Researcher: The target is a response regulator receiver domain-containing protein from Kriegella, possibly just one domain of it. The binder is a nanobody, numbered sequentially along its chain.

Target sequence: MKKVETVYIIDDDEIAIFCIKKSLKQIAFCDNLIIFNDGITALDHFVKLAKNNIKSSSIIFLDINMPEMSGWHFLEELKNISGNEAGKDGIYVMSSSLDVADIEKVHNNSLATKFLPKPVTSALLLDIF

Starting nanobody: EVQLQASGGGFVQPGGSLRLSCAASGSTSGLKSIGWFRQAPGKEREFVSAIVFTGKDMSYYADSVKGRFTISRDNSKNTVYLQMNSLRAEDTATYYCAPGGRSSSRTGPRYWGQGTQVTVSS

What is the site like?

Modeller: It centres on a target helix bearing E14, I15, F18, C19 and K22, flanked by loops carrying acidic D12 and D13, and P119 and T121. Nanobody framework residues F37, F47 and Y60 lie against the helix, CDR2 reaches P119 and T121, and CDR3 hydrogen bonds to D13 and E14. All structures and binding effects here are computational predictions, with no experimental measurements behind them.

Researcher: What does G100F do, in CDR3?

Modeller: It is predicted to diminish binding greatly. The glycine only grazes target D13 and I15, and the variant has no reliable pose. An aromatic ring may not fit there, or the loop may need glycine's flexibility.

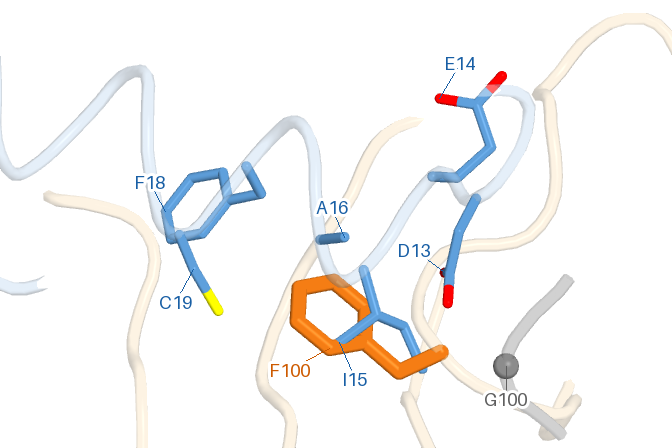
G100F laid onto the earlier pose near target D13, E14 and I15, with the old side chain gray, the new one orange and target residues blue. Each close-up shows one of several predicted models, with close polar atoms joined by dashes; the text goes by what most predictions agree on, which may be fewer bonds.

Researcher: And M58G, in CDR2?

Modeller: The predicted effect is strongly negative. The methionine rests against target T121, and with glycine the complex cannot be placed with confidence. Removing the side chain probably costs nonpolar contact and may loosen the loop.

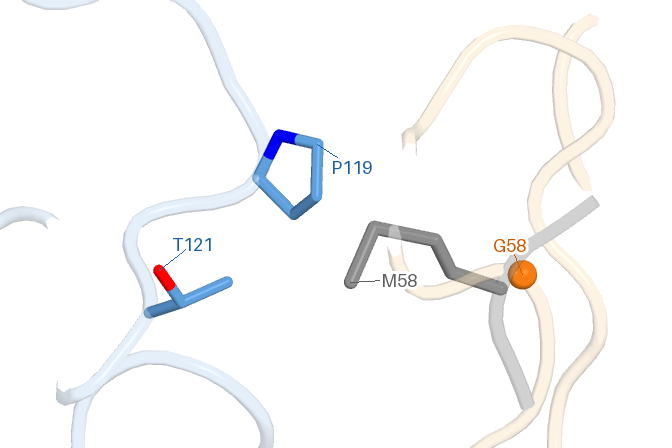
M58G beside target P119 and T121.

Researcher: How does S33T/S103R fare?

Modeller: It comes out far behind in the prediction, without a dependable pose. S33 in CDR1 sits against target I15, while S103 in CDR3 skims target D12 and E14. Arginine might seem suited to those acids, but its effect cannot be separated from that of threonine's extra methyl group.

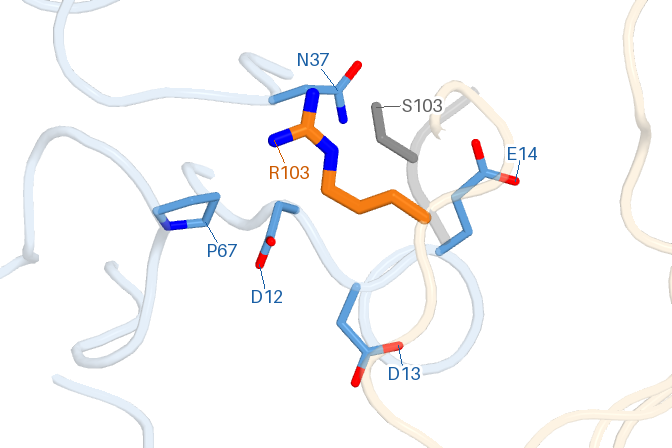
S103R near target D12, D13 and E14.

Researcher: What about V52S/R102S?

Modeller: This pair is predicted to destabilize the complex severely. V52 in CDR2 contacts target P119, whereas R102 in CDR3 hardly reaches target D12 and E14. No trustworthy pose emerges. Losing a hydrophobic partner for the proline is a plausible cause, though neither replacement is isolated.

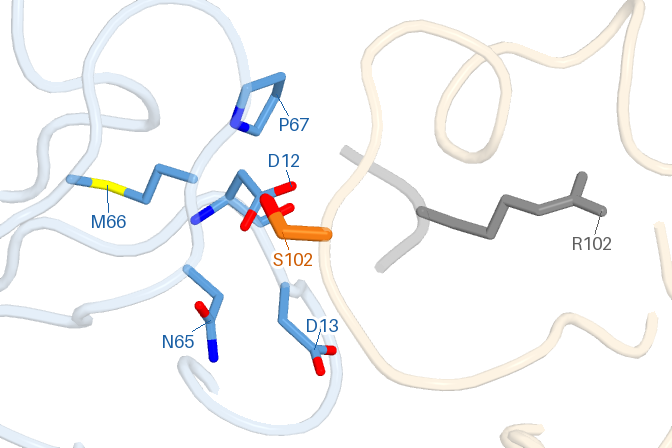
R102S laid onto the earlier pose, with target D12, D13 and N65.

Researcher: How does G100P compare with the incumbent, our best design so far?

Modeller: It is predicted to be highly deleterious to the starting design, which still holds that place. Glycine's light touch on target D13 and I15 gives way to an uncertain pose. With both phenylalanine and proline disfavored, I infer that this position needs minimal bulk or a backbone shape that glycine allows.

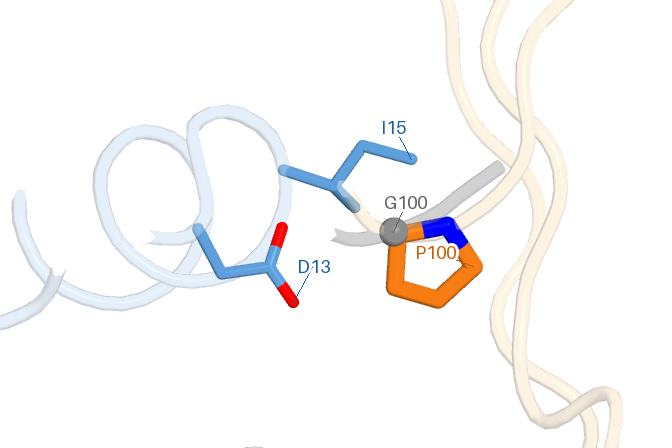
G100P next to target D13 and I15.

Researcher: What happens with S33W?

Modeller: Binding is predicted to diminish sharply, and no convincing pose is found. Tryptophan could in principle cover a hydrophobic residue such as target I15, but the small serine already lies against it, so there is probably no room.

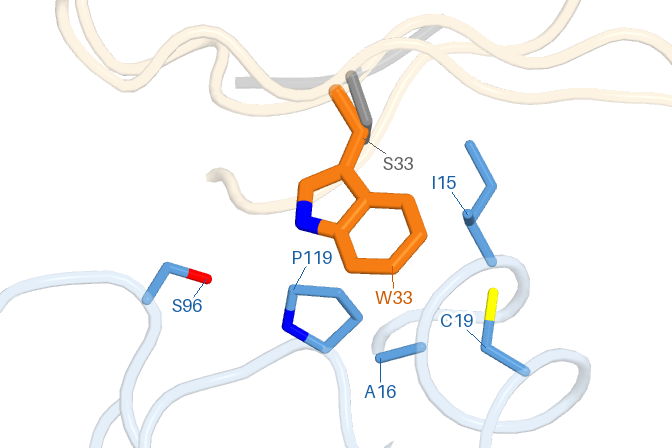
S33W with target I15, C19 and P119.

Researcher: And S33V/S103Y?

Modeller: The predicted effect is heavily negative, and the binding pose is unresolved. These replacements enlarge the serine on target I15 and the one at the fringe of target D12 and E14. Every larger residue at nanobody position 33 accompanies a steep drop, suggesting a tight space, but only tryptophan appears alone.

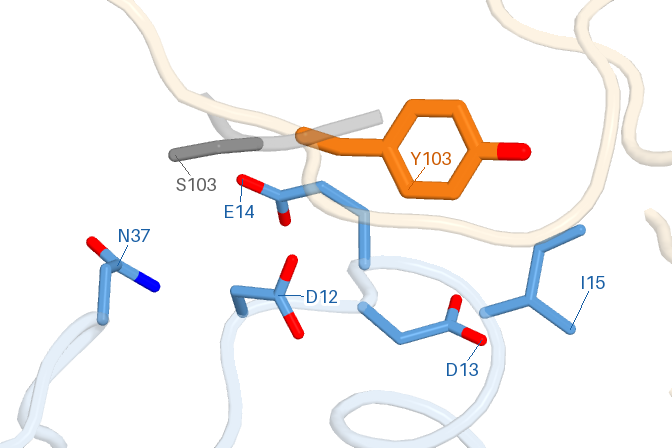
S103Y laid onto the earlier pose, near target D12, D13 and E14.

Researcher: What does M58L/R102D do?

Modeller: It is predicted to boost binding and becomes the incumbent. Where arginine only brushes the target's acids, D102 accepts a hydrogen bond from target N65. L58 keeps a hydrophobic side chain but has only faint contact with target P119 and T121, and the backbone hydrogen bond from nanobody Y61 to target K22 disappears. The new polar contact may outweigh those losses, although the replacements share the credit.

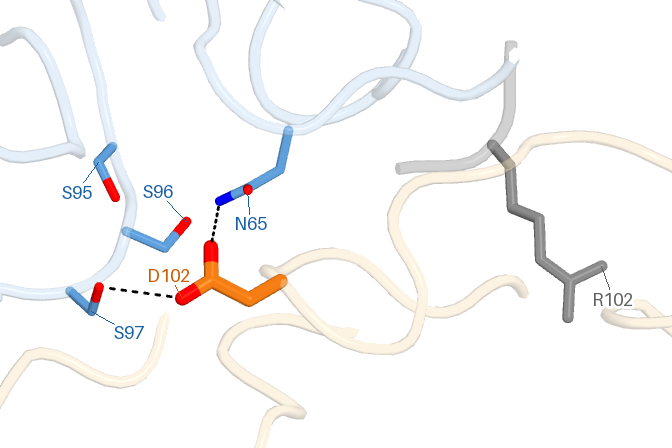
R102D with the old binder laid onto the new pose, near target N65 and S96.

Researcher: From there, what about L58Y/D102H?

Modeller: That variant comes out behind in the prediction. Y58 lies more fully against target P119 and T121, but H102 gives up the bond to target N65 and only skirts D12, D13 and E14. Nanobody S104 gains contact with target E14, while nanobody K32 and T54 lose theirs with target S96 and P119. The added packing apparently does not make up for what goes.

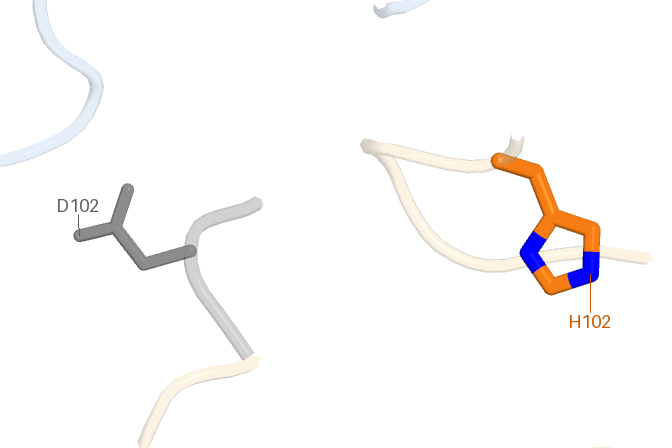
D102H with the old binder laid onto the new pose and no target residue close enough to draw.

Researcher: How does K32N fare, in CDR1?

Modeller: It is predicted to be beneficial and is carried forward. Lysine presses against target S96, whereas asparagine hardly meets it, so the contacts do not explain the gain. A shorter, uncharged side chain may simply be easier to accommodate beside this loop.

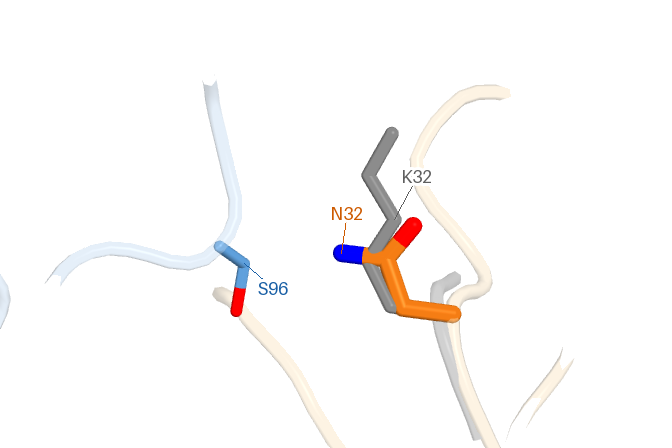
K32N beside target S96.

Researcher: What is the effect of G35R/R106K?

Modeller: The pair is predicted to destabilize the complex greatly, leaving no credible pose. Nanobody G35 sits just at the edge of target I15. In the incumbent, R106 in CDR3 lies against target D12 and D13, forming a salt bridge with D12 and a hydrogen bond to its backbone. Lysine keeps the charge but lacks arginine's hydrogen-bonding geometry, and R35 puts charged bulk near a hydrophobic residue. Either could be responsible.

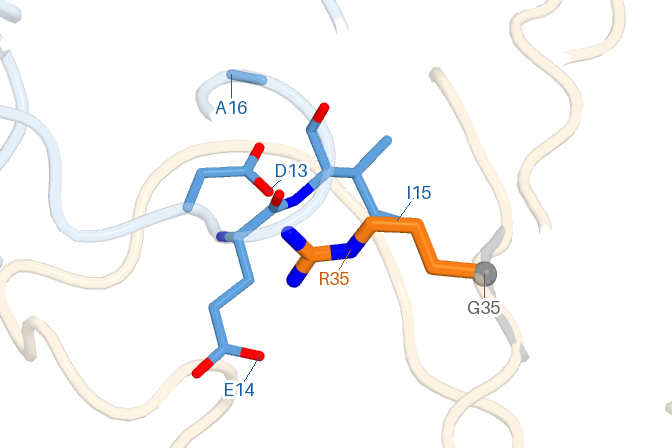
G35R laid onto the earlier pose, with target E14, I15 and A16.

Researcher: And G35M/S104M?

Modeller: It falls far behind in the prediction, also with no settled pose. In the incumbent, G35 grazes target I15 and S104 grazes target P67. Since charged and nonpolar replacements at position 35 both accompany large losses, crowding is a reasonable guess, though each comes with a second change.

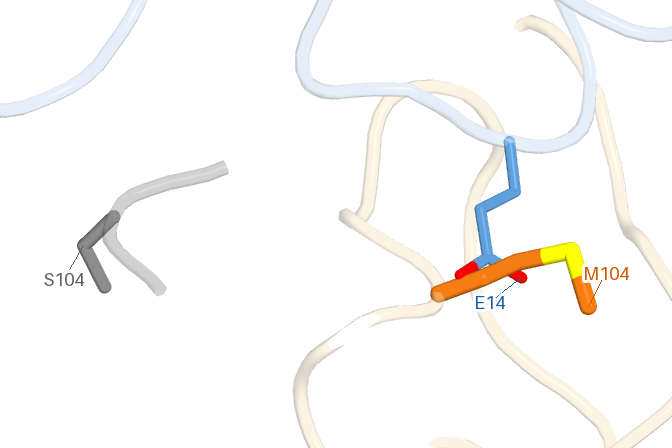
S104M laid onto the earlier pose, beside target E14.

Researcher: What about N32R/G108S?

Modeller: Its predicted effect is negative. R32 goes beyond asparagine's light touch, lying against target S96 and hydrogen bonding to its backbone. However, salt bridges vanish between nanobody D63 and target K25, and between nanobody R106 and target D12. Position 108 in CDR3 has no steady target contact with either residue. A long basic side chain at 32 may gain local contact at the expense of the wider fit.

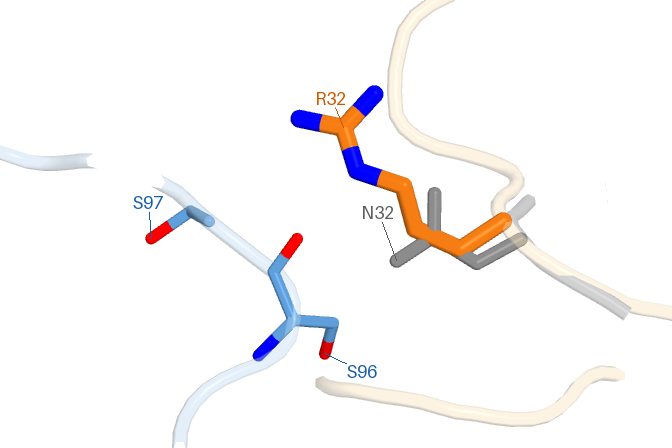
N32R near target S96 and S97.

Researcher: How does I34M/D102Y compare?

Modeller: It is predicted to diminish binding. Position 34 in CDR1 stays marginal to target I15 either way. Y102 loses aspartate's hydrogen bond and packing with target N65 and merely brushes D12, while nanobody R106 stops packing against target D12 and D13. As with histidine, a ring at 102 coincides with losing N65, which may explain the drop.

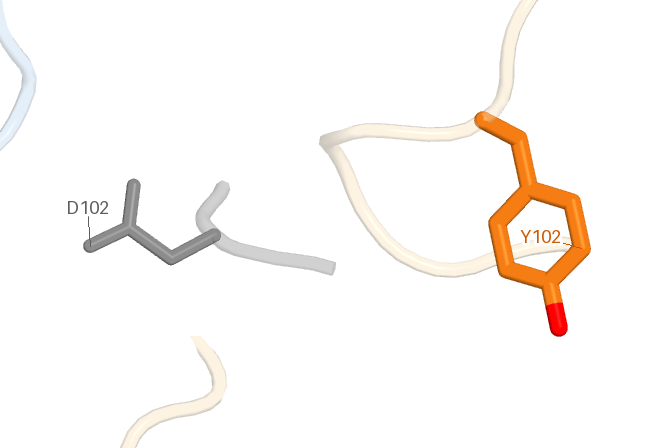
D102Y with the old binder laid onto the new pose and no target residue near enough to show.

Researcher: What does V52Y/A98Y do?

Modeller: It is predicted to stabilize the complex and takes over as the incumbent. Y52 keeps valine's contact with target P119 and extends to I15 and C19. At the base of CDR3, alanine scarcely reaches target I15, but Y98 lies against E14 and I15 and hydrogen bonds to the backbone of D12 and E14. Tyrosine seems well suited, offering a ring for nonpolar surface and a hydroxyl for exposed backbone, though neither replacement is isolated.

Elsewhere, nanobody R110 gains a salt bridge with target D12 and contact with D13, and nanobody N32 settles against target S96. Nanobody R106 loses its packing on those aspartates, and nanobody D63 its salt bridge to target K25.

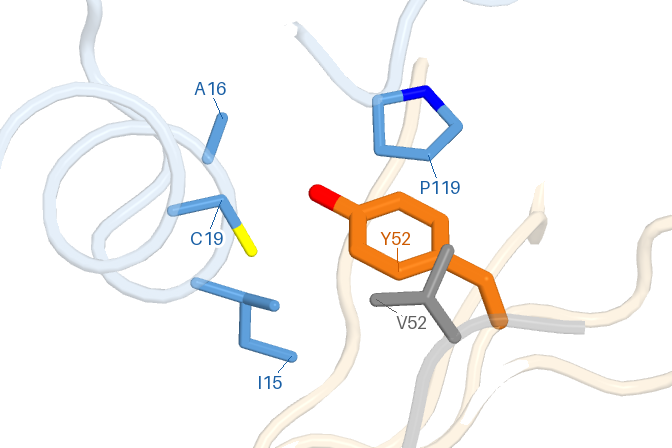
V52Y with target I15, C19 and P119.

Researcher: What happens with D102R/G108S on that design?

Modeller: It is predicted to be about neutral, so the incumbent stays. R102 loses the hydrogen bond to target N65 but still rests against it, and hydrogen bonds to target S97 and, through its own backbone, to S96. Nanobody N32 loses its bond to S96, and position 108 remains at the fringe of target P67. These exchanges may cancel, suggesting that negative charge at 102 is not essential in this background.

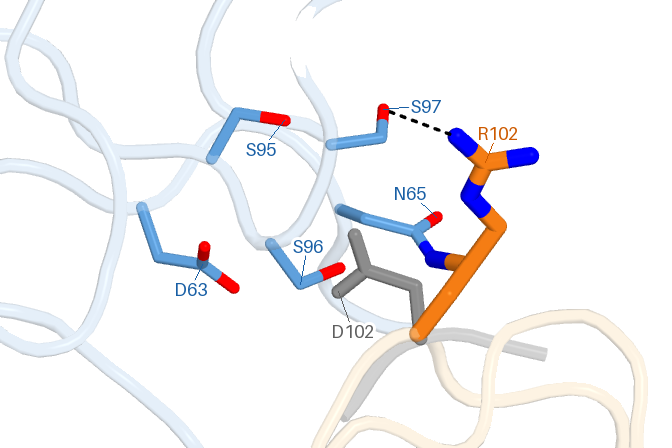
D102R near target N65, S96 and S97.

Researcher: And D102K/G108Y?

Modeller: It comes out roughly level in the prediction and is not carried forward. K102 keeps contact with target N65 without aspartate's hydrogen bond, and nanobody N32 again loses its bond to target S96. Y108, like glycine, only skims target P67. Staying against N65 may matter more than the particular bond or charge.

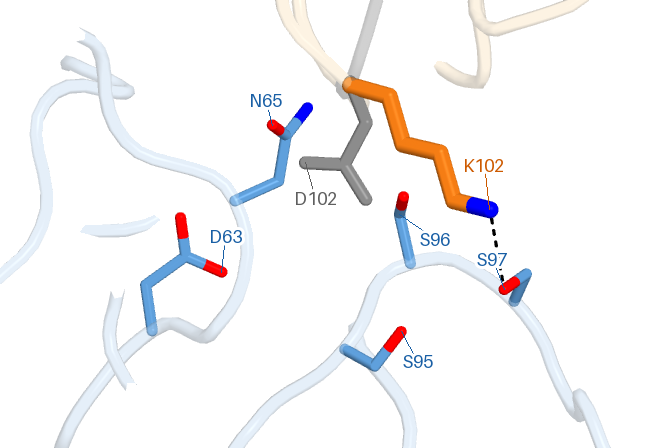
D102K near target N65, S96 and S97.

Researcher: Which design is best overall?

Modeller: The one carrying K32N/V52Y/M58L/A98Y/R102D. It comes out far ahead of the start in the prediction, with a confidently modelled interface.

Its sequence is: EVQLQASGGGFVQPGGSLRLSCAASGSTSGLNSIGWFRQAPGKEREFVSAIYFTGKDLSYYADSVKGRFTISRDNSKNTVYLQMNSLRAEDTATYYCYPGGDSSSRTGPRYWGQGTQVTVSS

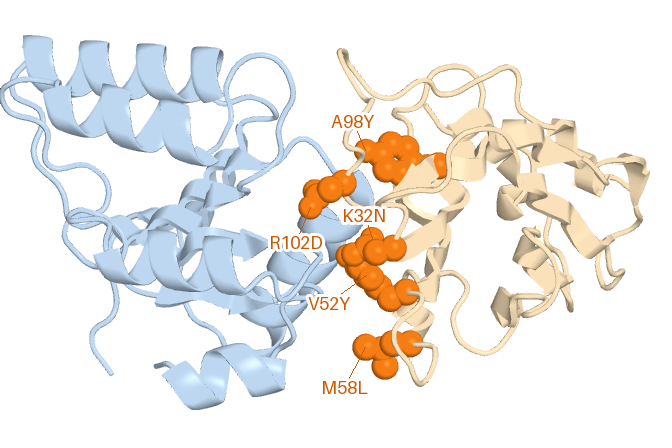
The whole final complex, with the target pale blue, the binder pale orange and side chains that differ from the start as orange spheres.

Researcher: What does this target want from a binder?

Modeller: The predictions favor close cover of target I15 and its neighbours. Nanobody S33, F37, A50, Y52 and Y98 surround I15, F47 meets target F18, Y60 meets C19, and Y52 and T54 meet P119. Tyrosines at 52 and 98 are favored as a pair.

Around that core, they favor polar partners: nanobody R110 for target D12, the backbones of nanobody G101 and Y61 for target D13 and K22, and a short, neutral N32 for target S96. Position 102 appears to need a side chain that stays against target N65, with aspartate, arginine and lysine comparable in the tyrosine-bearing design.

They argue against replacing nanobody G100, putting tryptophan at 33 or stripping 58 down to glycine. On the weaker evidence of paired replacements, they also favor keeping 33 and 35 small and avoiding rings at 102. An added local contact is no guarantee of better predicted binding when others are lost across the interface.